# Nanobody design against a Paenibacillus stalk domain-containing protein

The target was a stalk domain-containing protein from Paenibacillus, possibly a single domain of it.

Target sequence: MSCVTPVSKQLFVPAKAAFEAKGAKFSADTKVITVTKGSNKLEFPVYKSIATLNGKHSTLNGVIVFNGIDYFVPQQAIDLIQ

Starting nanobody, numbered sequentially along the chain: QVQLQESGGGLVQPGGSLRLSCAASGSISRFAAMGWYRQDPGKGRELVALIRSSGSLVYAGSVKGRFTISRDNAKNTVYLEMSSLKPEDTAVYYCNAFLRENPDRMLGFWGQGTQVTVSS

Folding the sequences together gives this model.
């Protein structure tokens, strides 16, 4: 498809609230966000645009950010867990 | 809308220096954070340096002591001063900014990217 297509505008949401609203358990440290729901484990390295779901790597369309108070993720990340 | 324009990339020998600039439309004091990310081929983007509206800074461990992020509010510009460059620093560098709309929403903005190549 296209190479690095500029996504000039993206919606980011607070990860803890968004994942907990889907019934997931949220935890995070300065290096990684961990989300669990049932037997599924989703991990997001902070300040990177990658995710792993049960060990399988995928690329996000935005970068995980900690703003000093909350962790923010692109909406795509929320959709990775049912 | 918000636009970010990067400049300053190029080809440099190992040990050299470059200064990247990112000019923003509108006042940069309105952004919750601005920063620089880089992308290796076949991988996602990763943080290089971030400056928050509070003034706090974040650097990737691999660039600490070599790279400095700063901003100039009068010019609406964020800079990345890179020194002691290594071949491993070769990547496309993207300027990024986050604008907080409300407690539940941040809007992220990206520039088009500028290539930095470190090789002899």
């Amino acid at each position: 498809m296209s190479c690095v297509t500029p996504v000039s505008k993206q919606l980011f949401v607070p990860a803890k609230a968004a994942f907990e609203a889907k019934g997931a358990k949220f935890s995070a440290d300065t290096k990684v966000i961990t989300v669990t729901k049932g037997s599924n484990k989703l991990e997001f390295p902070v300040y990177k645009s990658i995710a792993t779901l049960n060990g399988k790597h995928s690329t996000l369309n935005g970068v995980i950010v900690f703003n000093g108070i909350d962790y923010f993720v692109p909406q795509q990340a929320i959709d990775l867990i049912q | 809308q918000v636009q970010l324009q990067e400049s300053g990339g190029g080809l440099v020998q190992p040990g050299g220096s470059l200064r990247l600039s990112c000019a923003a439309s509108g006042s940069i004091s309105r952004f919750a954070a601005m920063g620089w990310y880089r992308q290796d081929p076949g991988k996602g983007r990763e943080l290089v340096a971030l400056i928050r509206s509070s003034g706090s800074l974040v650097y990737a461990g691999s660039v600490k002591g070599r790279f400095t992020i700063s901003r100039d509010n009068a010019k609406n510009t964020v800079y990345l001063e890179m020194s002691s460059l290594k071949p491993e620093d070769t990547a496309v560098y993207y300027c990024n900014a986050f604008l907080r709309e409300n407690p539940d929403r941040m809007l992220g903005f990206w520039g088009q990217g500028t290539q930095v190549t470190v090789s002899s």

All structures and binding effects here are computed predictions, not experimental findings.

## 1. A33M

Ala33 sat in CDR1 of the starting binder, which had no reliable modelled placement on the target and so no contacts to assign. When A33M was put into the binder, predicted affinity rose sharply. Met33 lay against Val65 and Asn67 in a target loop. Its long, flexible, nonpolar side chain probably reached a surface that alanine could not, helping the binder settle into place. This candidate became the current lead.

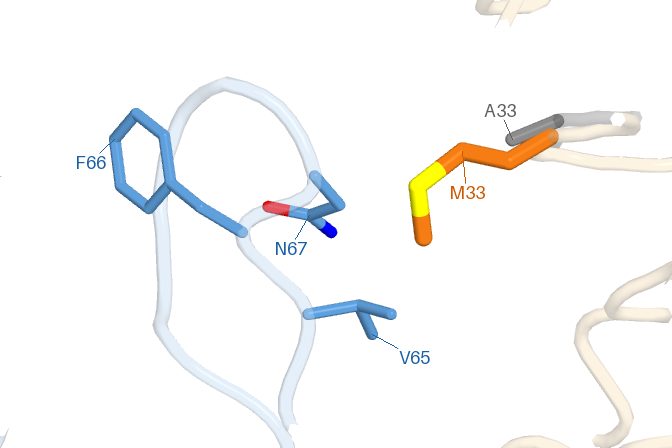
A33M near target Val65, Phe66 and Asn67, with the old side chain in gray, the new one in orange and target residues in blue. These views use one predicted model apiece and draw its polar contacts as dashes; the text counts only contacts that most of the models share.

## 2. F98D/G108A

In CDR3, Phe98 rested against target Phe12 and Val65, while Gly108 made a backbone-to-backbone hydrogen bond with target Gln10. Where F98D/G108A was made, predicted affinity was preserved.

Asp98 only grazed Val65, but Ala108 kept the backbone bond and reached Phe12. Binder Arg100 also met target Phe72, while binder Phe109 left target Val7. The new methyl group may have partly replaced the lost ring against Phe12, though the separate effects were unresolved. Neither edit was kept.

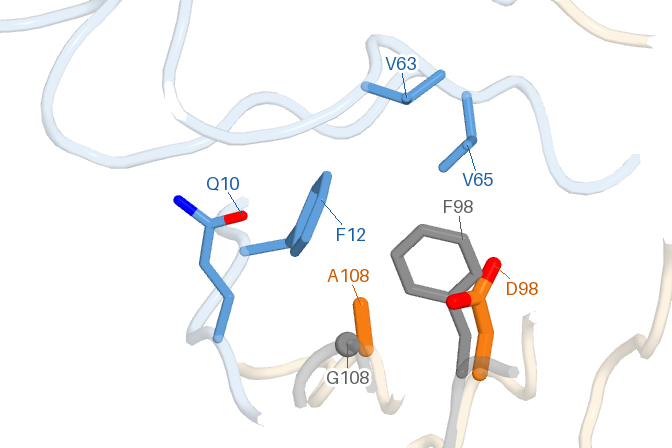
F98D/G108A with target Gln10, Phe12, Val63 and Val65.

## 3. L57T/V58K

In CDR2, Leu57 had no persistent contact with the target, and Val58 touched target Tyr47. The L57T/V58K variant gained predicted affinity.

Thr57 likewise stayed clear of the target, and Lys58 lay against Tyr47, where its long hydrocarbon stem and positive tip could suit an aromatic ring. Elsewhere, binder Phe98 reached target Val63 and binder Trp110 hydrogen-bonded to the backbone of target Asn61, while binder Arg52 left target Asn67. This candidate alone could not apportion the gain, and both edits entered the current lead.

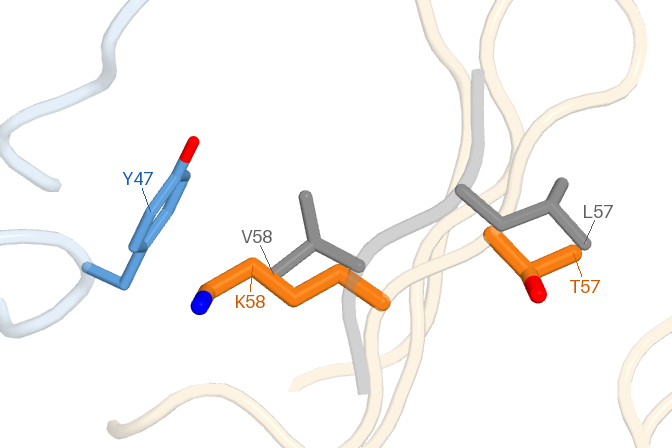
L57T/V58K beside target Tyr47.

## 4. D104E/G108S

Asp104 in CDR3 brushed target Phe12, Val13, Pro14 and Phe72, and Gly108 held its backbone bond to target Gln10. By the prediction, D104E/G108S was a large loss for binding.

Glu104 still skimmed the target, though no longer at Phe72. Ser108 kept the backbone bond and pressed against Phe12. Binder Leu107 gained target Lys9, but binder Tyr37, Glu46 and Phe98 lost target Tyr47, Lys48 and Val63, respectively. A polar side chain wedged beside Phe12 may have shifted the whole binder, although Glu104 could not be excluded as a cause. Both edits were dropped.

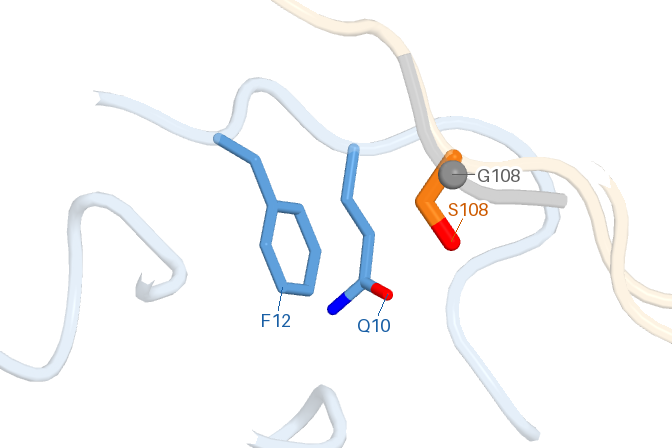
G108S with target Gln10 and Phe12.

## 5. R100Q

Arg100 in CDR3 made only glancing contact with target Asn67 and Phe72. Following R100Q, the binder was predicted to bind more strongly. Gln100 formed a hydrogen bond to Asn67. A shorter, neutral amide, able both to donate and to accept, probably matched the asparagine better than the long, charged arginine had. The edit joined the current lead.

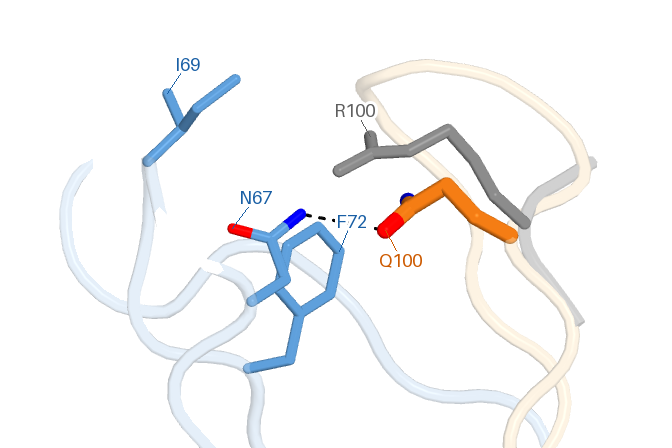
R100Q among target Asn67, Ile69 and Phe72.

## 6. L50G/R105I

Leu50 in CDR2 rested on target Tyr47, and Arg105 in CDR3 on target Leu11. Given L50G/R105I, predicted binding dropped.

Ile105 still met Leu11, but Gly50 had no lasting contact. Binder Met33 left target Val65 and Asn67 for Tyr47, and binder Gln3 lost target Val7. Removing the leucine plausibly opened a gap that drew Met33 away from its earlier partners, but the pairing left that unproven. The current lead was unchanged.

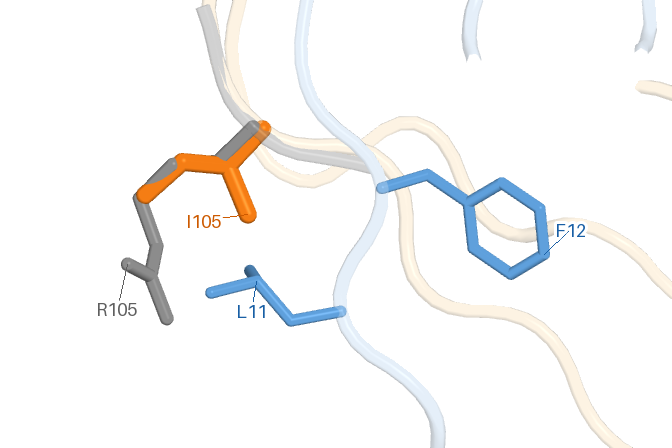
R105I near target Leu11 and Phe12.

## 7. R105K

This candidate changed only Arg105, the binder's contact with Leu11 on a target strand. When lysine was put in its place, predicted affinity held. Lys105 touched Leu11 as well, suggesting that the contact relied on the hydrocarbon stem the two residues share. The edit was not adopted.

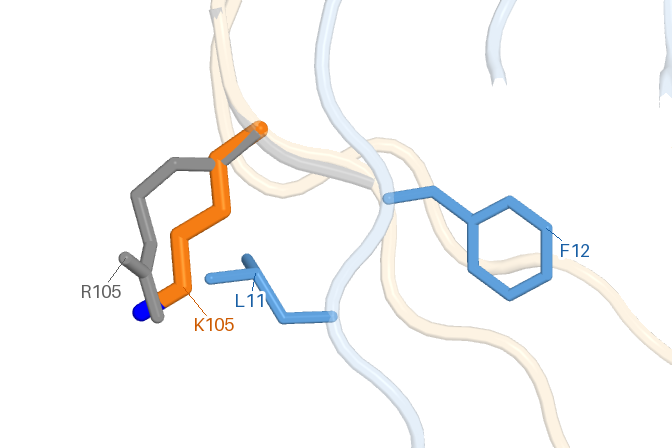
R105K near target Leu11 and Phe12.

## 8. G108Y

Gly108 touched the target through its backbone bond with Gln10. Where G108Y was made, predicted affinity fell steeply.

Tyr108 kept that bond and added contacts with target Phe12, Val63 and Val65. However, binder Arg52 lost its hydrogen bonds to target Tyr47 and the Phe66 backbone, and binder Gln3 left target Val7. The ring probably crowded a patch already occupied by binder Phe98 and levered other parts of the interface apart. Alanine may have been tolerated earlier because it was small and Phe98 had been replaced alongside it. Gly108 stayed.

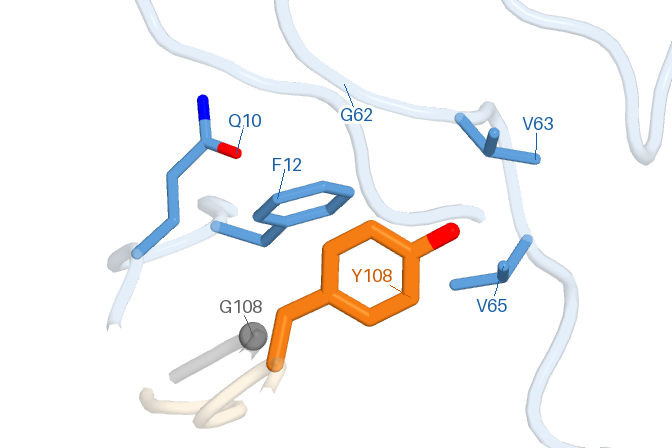
G108Y with target Gln10, Phe12, Gly62, Val63 and Val65.

## 9. D104L

Binder Asp104 lay at the fringe of target Phe12, Val13, Pro14 and Phe72. The D104L variant kept its predicted affinity. Leu104 brushed the same residues just as lightly. Although these neighbors were nonpolar, the position seemed too peripheral for a hydrophobic side chain to bury much surface. The current lead retained aspartate.

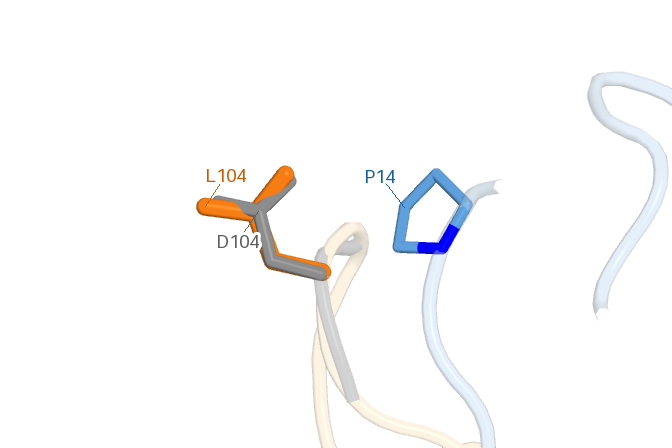
D104L beside target Pro14.

## 10. D104F/R105L

This candidate replaced adjacent charged residues in CDR3: Asp104, loosely beside the target's Phe12 to Pro14 stretch and Phe72, and Arg105, against target Leu11. In the model, D104F/R105L was a non-event for binding.

Phe104 remained a marginal contact, and Leu105 took over at Leu11, which binder Leu107 no longer touched. The extra hydrophobicity apparently produced no net improvement in fit, and neither edit was carried forward.

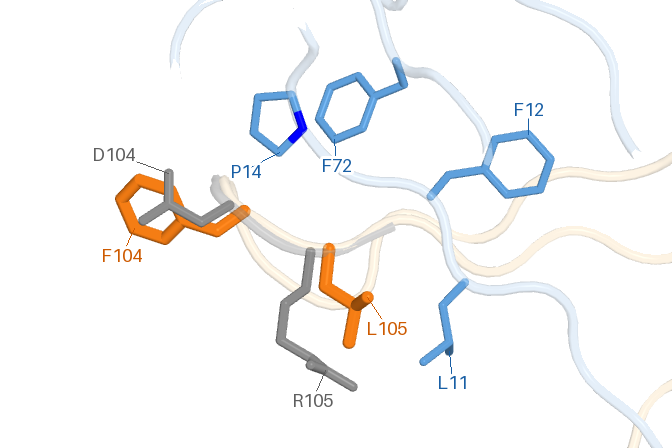
D104F/R105L with target Leu11, Phe12, Pro14 and Phe72.

## 11. R105L

Here Arg105, lying against target Leu11, was replaced with Asp104 left in place. Following R105L, the binder was predicted to bind as strongly as before. Leu105 maintained the contact, while binder Leu107 lost Leu11 and binder Gln3 lost target Val7. Position 105 thus appeared to need no positive charge, and those other contacts looked dispensable in this setting. Arginine was retained.

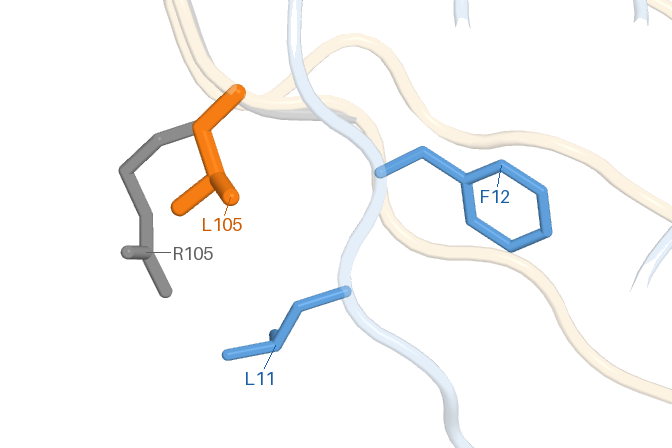
R105L near target Leu11 and Phe12.

## 12. L50F

Leu50 was one of the binder side chains gathered around target Tyr47. Given L50F, predicted binding stayed level. Phe50 also lay against the tyrosine. Read with the glycine-containing candidate, this suggested that nonpolar bulk mattered here and that an aromatic ring offered nothing extra. The current lead kept leucine.

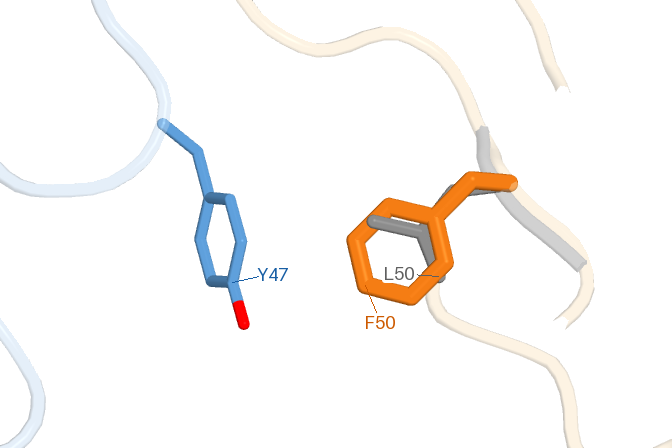
L50F beside target Tyr47.

## 13. M106K

Met106 in CDR3 hydrogen-bonded backbone to backbone with target Phe12, and also nestled against target Asn67 and Phe72. When M106K was put into the binder, predicted affinity fell.

Lys106 kept the backbone bond and the Phe72 contact but lay against Phe12 instead of Asn67. Binder Phe98 also traded target Val63 for Phe72. Lysine resembles methionine in length, so the likely cost was placing a charge in a largely aromatic environment. The edit was rejected.

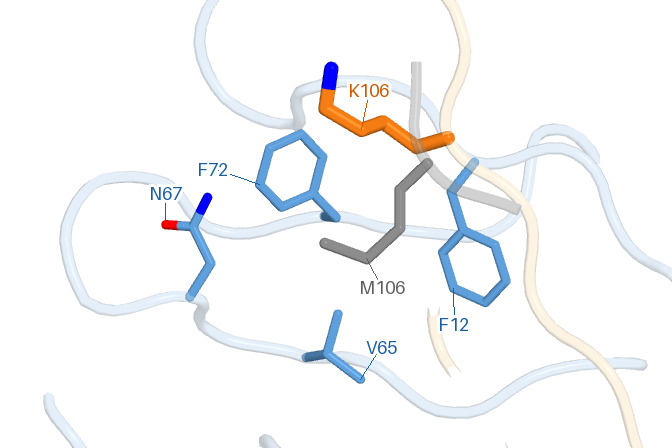
M106K among target Phe12, Val65, Asn67 and Phe72.

## 14. K58V

This edit returned Lys58, which lay against target Tyr47, to the starting valine while keeping Thr57. Where K58V was made, predicted affinity slipped.

Val58 only just reached Tyr47. Binder Trp110 lost its bond to the target Asn61 backbone, binder Gln3 left target Val7, and binder Met106 moved from target Asn67 to Phe12. The reversion isolated a benefit from lysine, probably owing to its reach along the ring, and suggested that it had contributed to the L57T/V58K gain. Lys58 stayed.

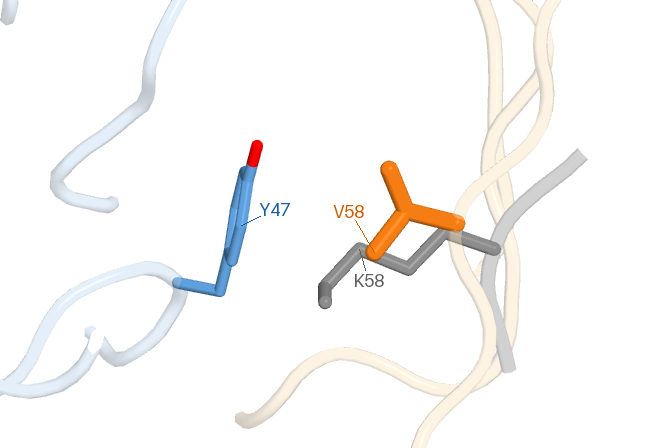
K58V beside target Tyr47.

## 15. D104Q

Asp104 carried a negative charge close to target Phe12, Val13, Pro14 and Phe72, touching them only lightly. The D104Q variant kept its predicted affinity. Gln104 made the same faint contacts, and binder Gln3 lost target Val7, a distant change with no evident explanation. The acid seemed neither to help nor to hinder, and the edit was set aside.

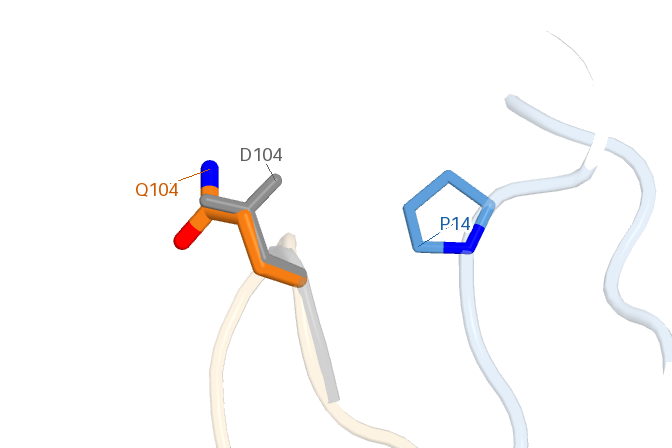
D104Q beside target Pro14.

## 16. D104F

Asp104, at the edge of target Phe12, Val13, Pro14 and Phe72, was replaced by phenylalanine with Arg105 intact. As modelled, D104F made no appreciable difference to binding. Even this large ring merely skimmed the same residues, consistent with a mostly exposed position. The edit was not kept.

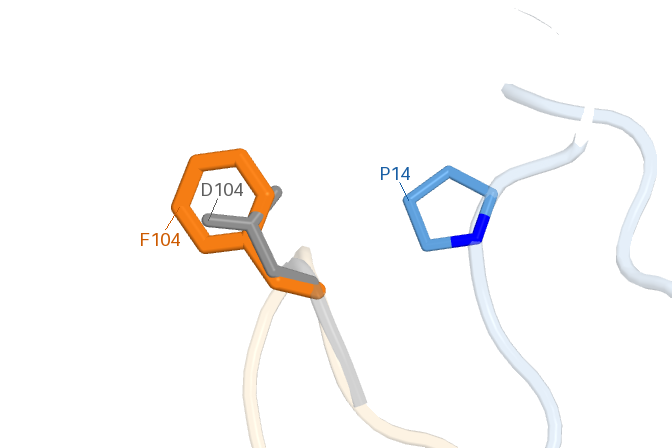
D104F beside target Pro14.

## The resulting design

The best design was the lead established by candidate 5, carrying A33M/L57T/V58K/R100Q. It had a confidently modelled interface and was predicted to bind far better than the start.

Final sequence: QVQLQESGGGLVQPGGSLRLSCAASGSISRFAMMGWYRQDPGKGRELVALIRSSGSTKYAGSVKGRFTISRDNAKNTVYLEMSSLKPEDTAVYYCNAFLQENPDRMLGFWGQGTQVTVSS

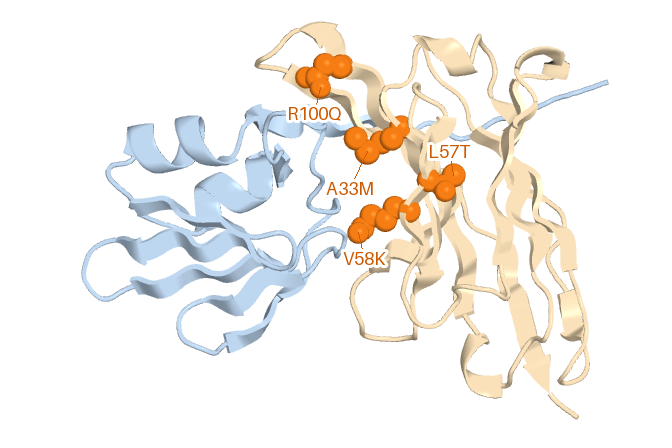
The whole final complex, with the target in pale blue, the binder in pale orange and side chains that differ from the start as orange spheres.

## What this target wants from a binder

The predictions favored backbone pairing along the target's Ser8 to Phe12 strand, made by binder Trp110, Gly108 and Met106. They supported glycine at 108 and an uncharged, flexible side chain at 106, with binder Phe98 covering target Phe12, Val63 and Val65. Phe98 was replaced only in a pair of edits with no net effect, so its necessity remained open.

At the target's Val65 to Asn67 loop, the models favored a long nonpolar residue at binder position 33, which gave the largest gain, and a neutral hydrogen-bonding amide at 100. Around target Tyr47, they favored lysine at 58 and leucine or phenylalanine at 50. Binder Tyr37 and Arg52 also engaged that tyrosine, and binder Arg45 and Leu47 paired with the backbone of its loop, though none of these was varied.

Binder position 104 accepted leucine, phenylalanine or glutamine, and 105 accepted lysine or leucine, all without predicted gain. Thr57 was never shown to matter. The predictions argued against bulk at 108, a positive charge at 106 and shortening 58 to valine, and less conclusively against serine at 108 and glycine at 50. Above all, they favored edits that improved a local fit while leaving the rest of the interface seated.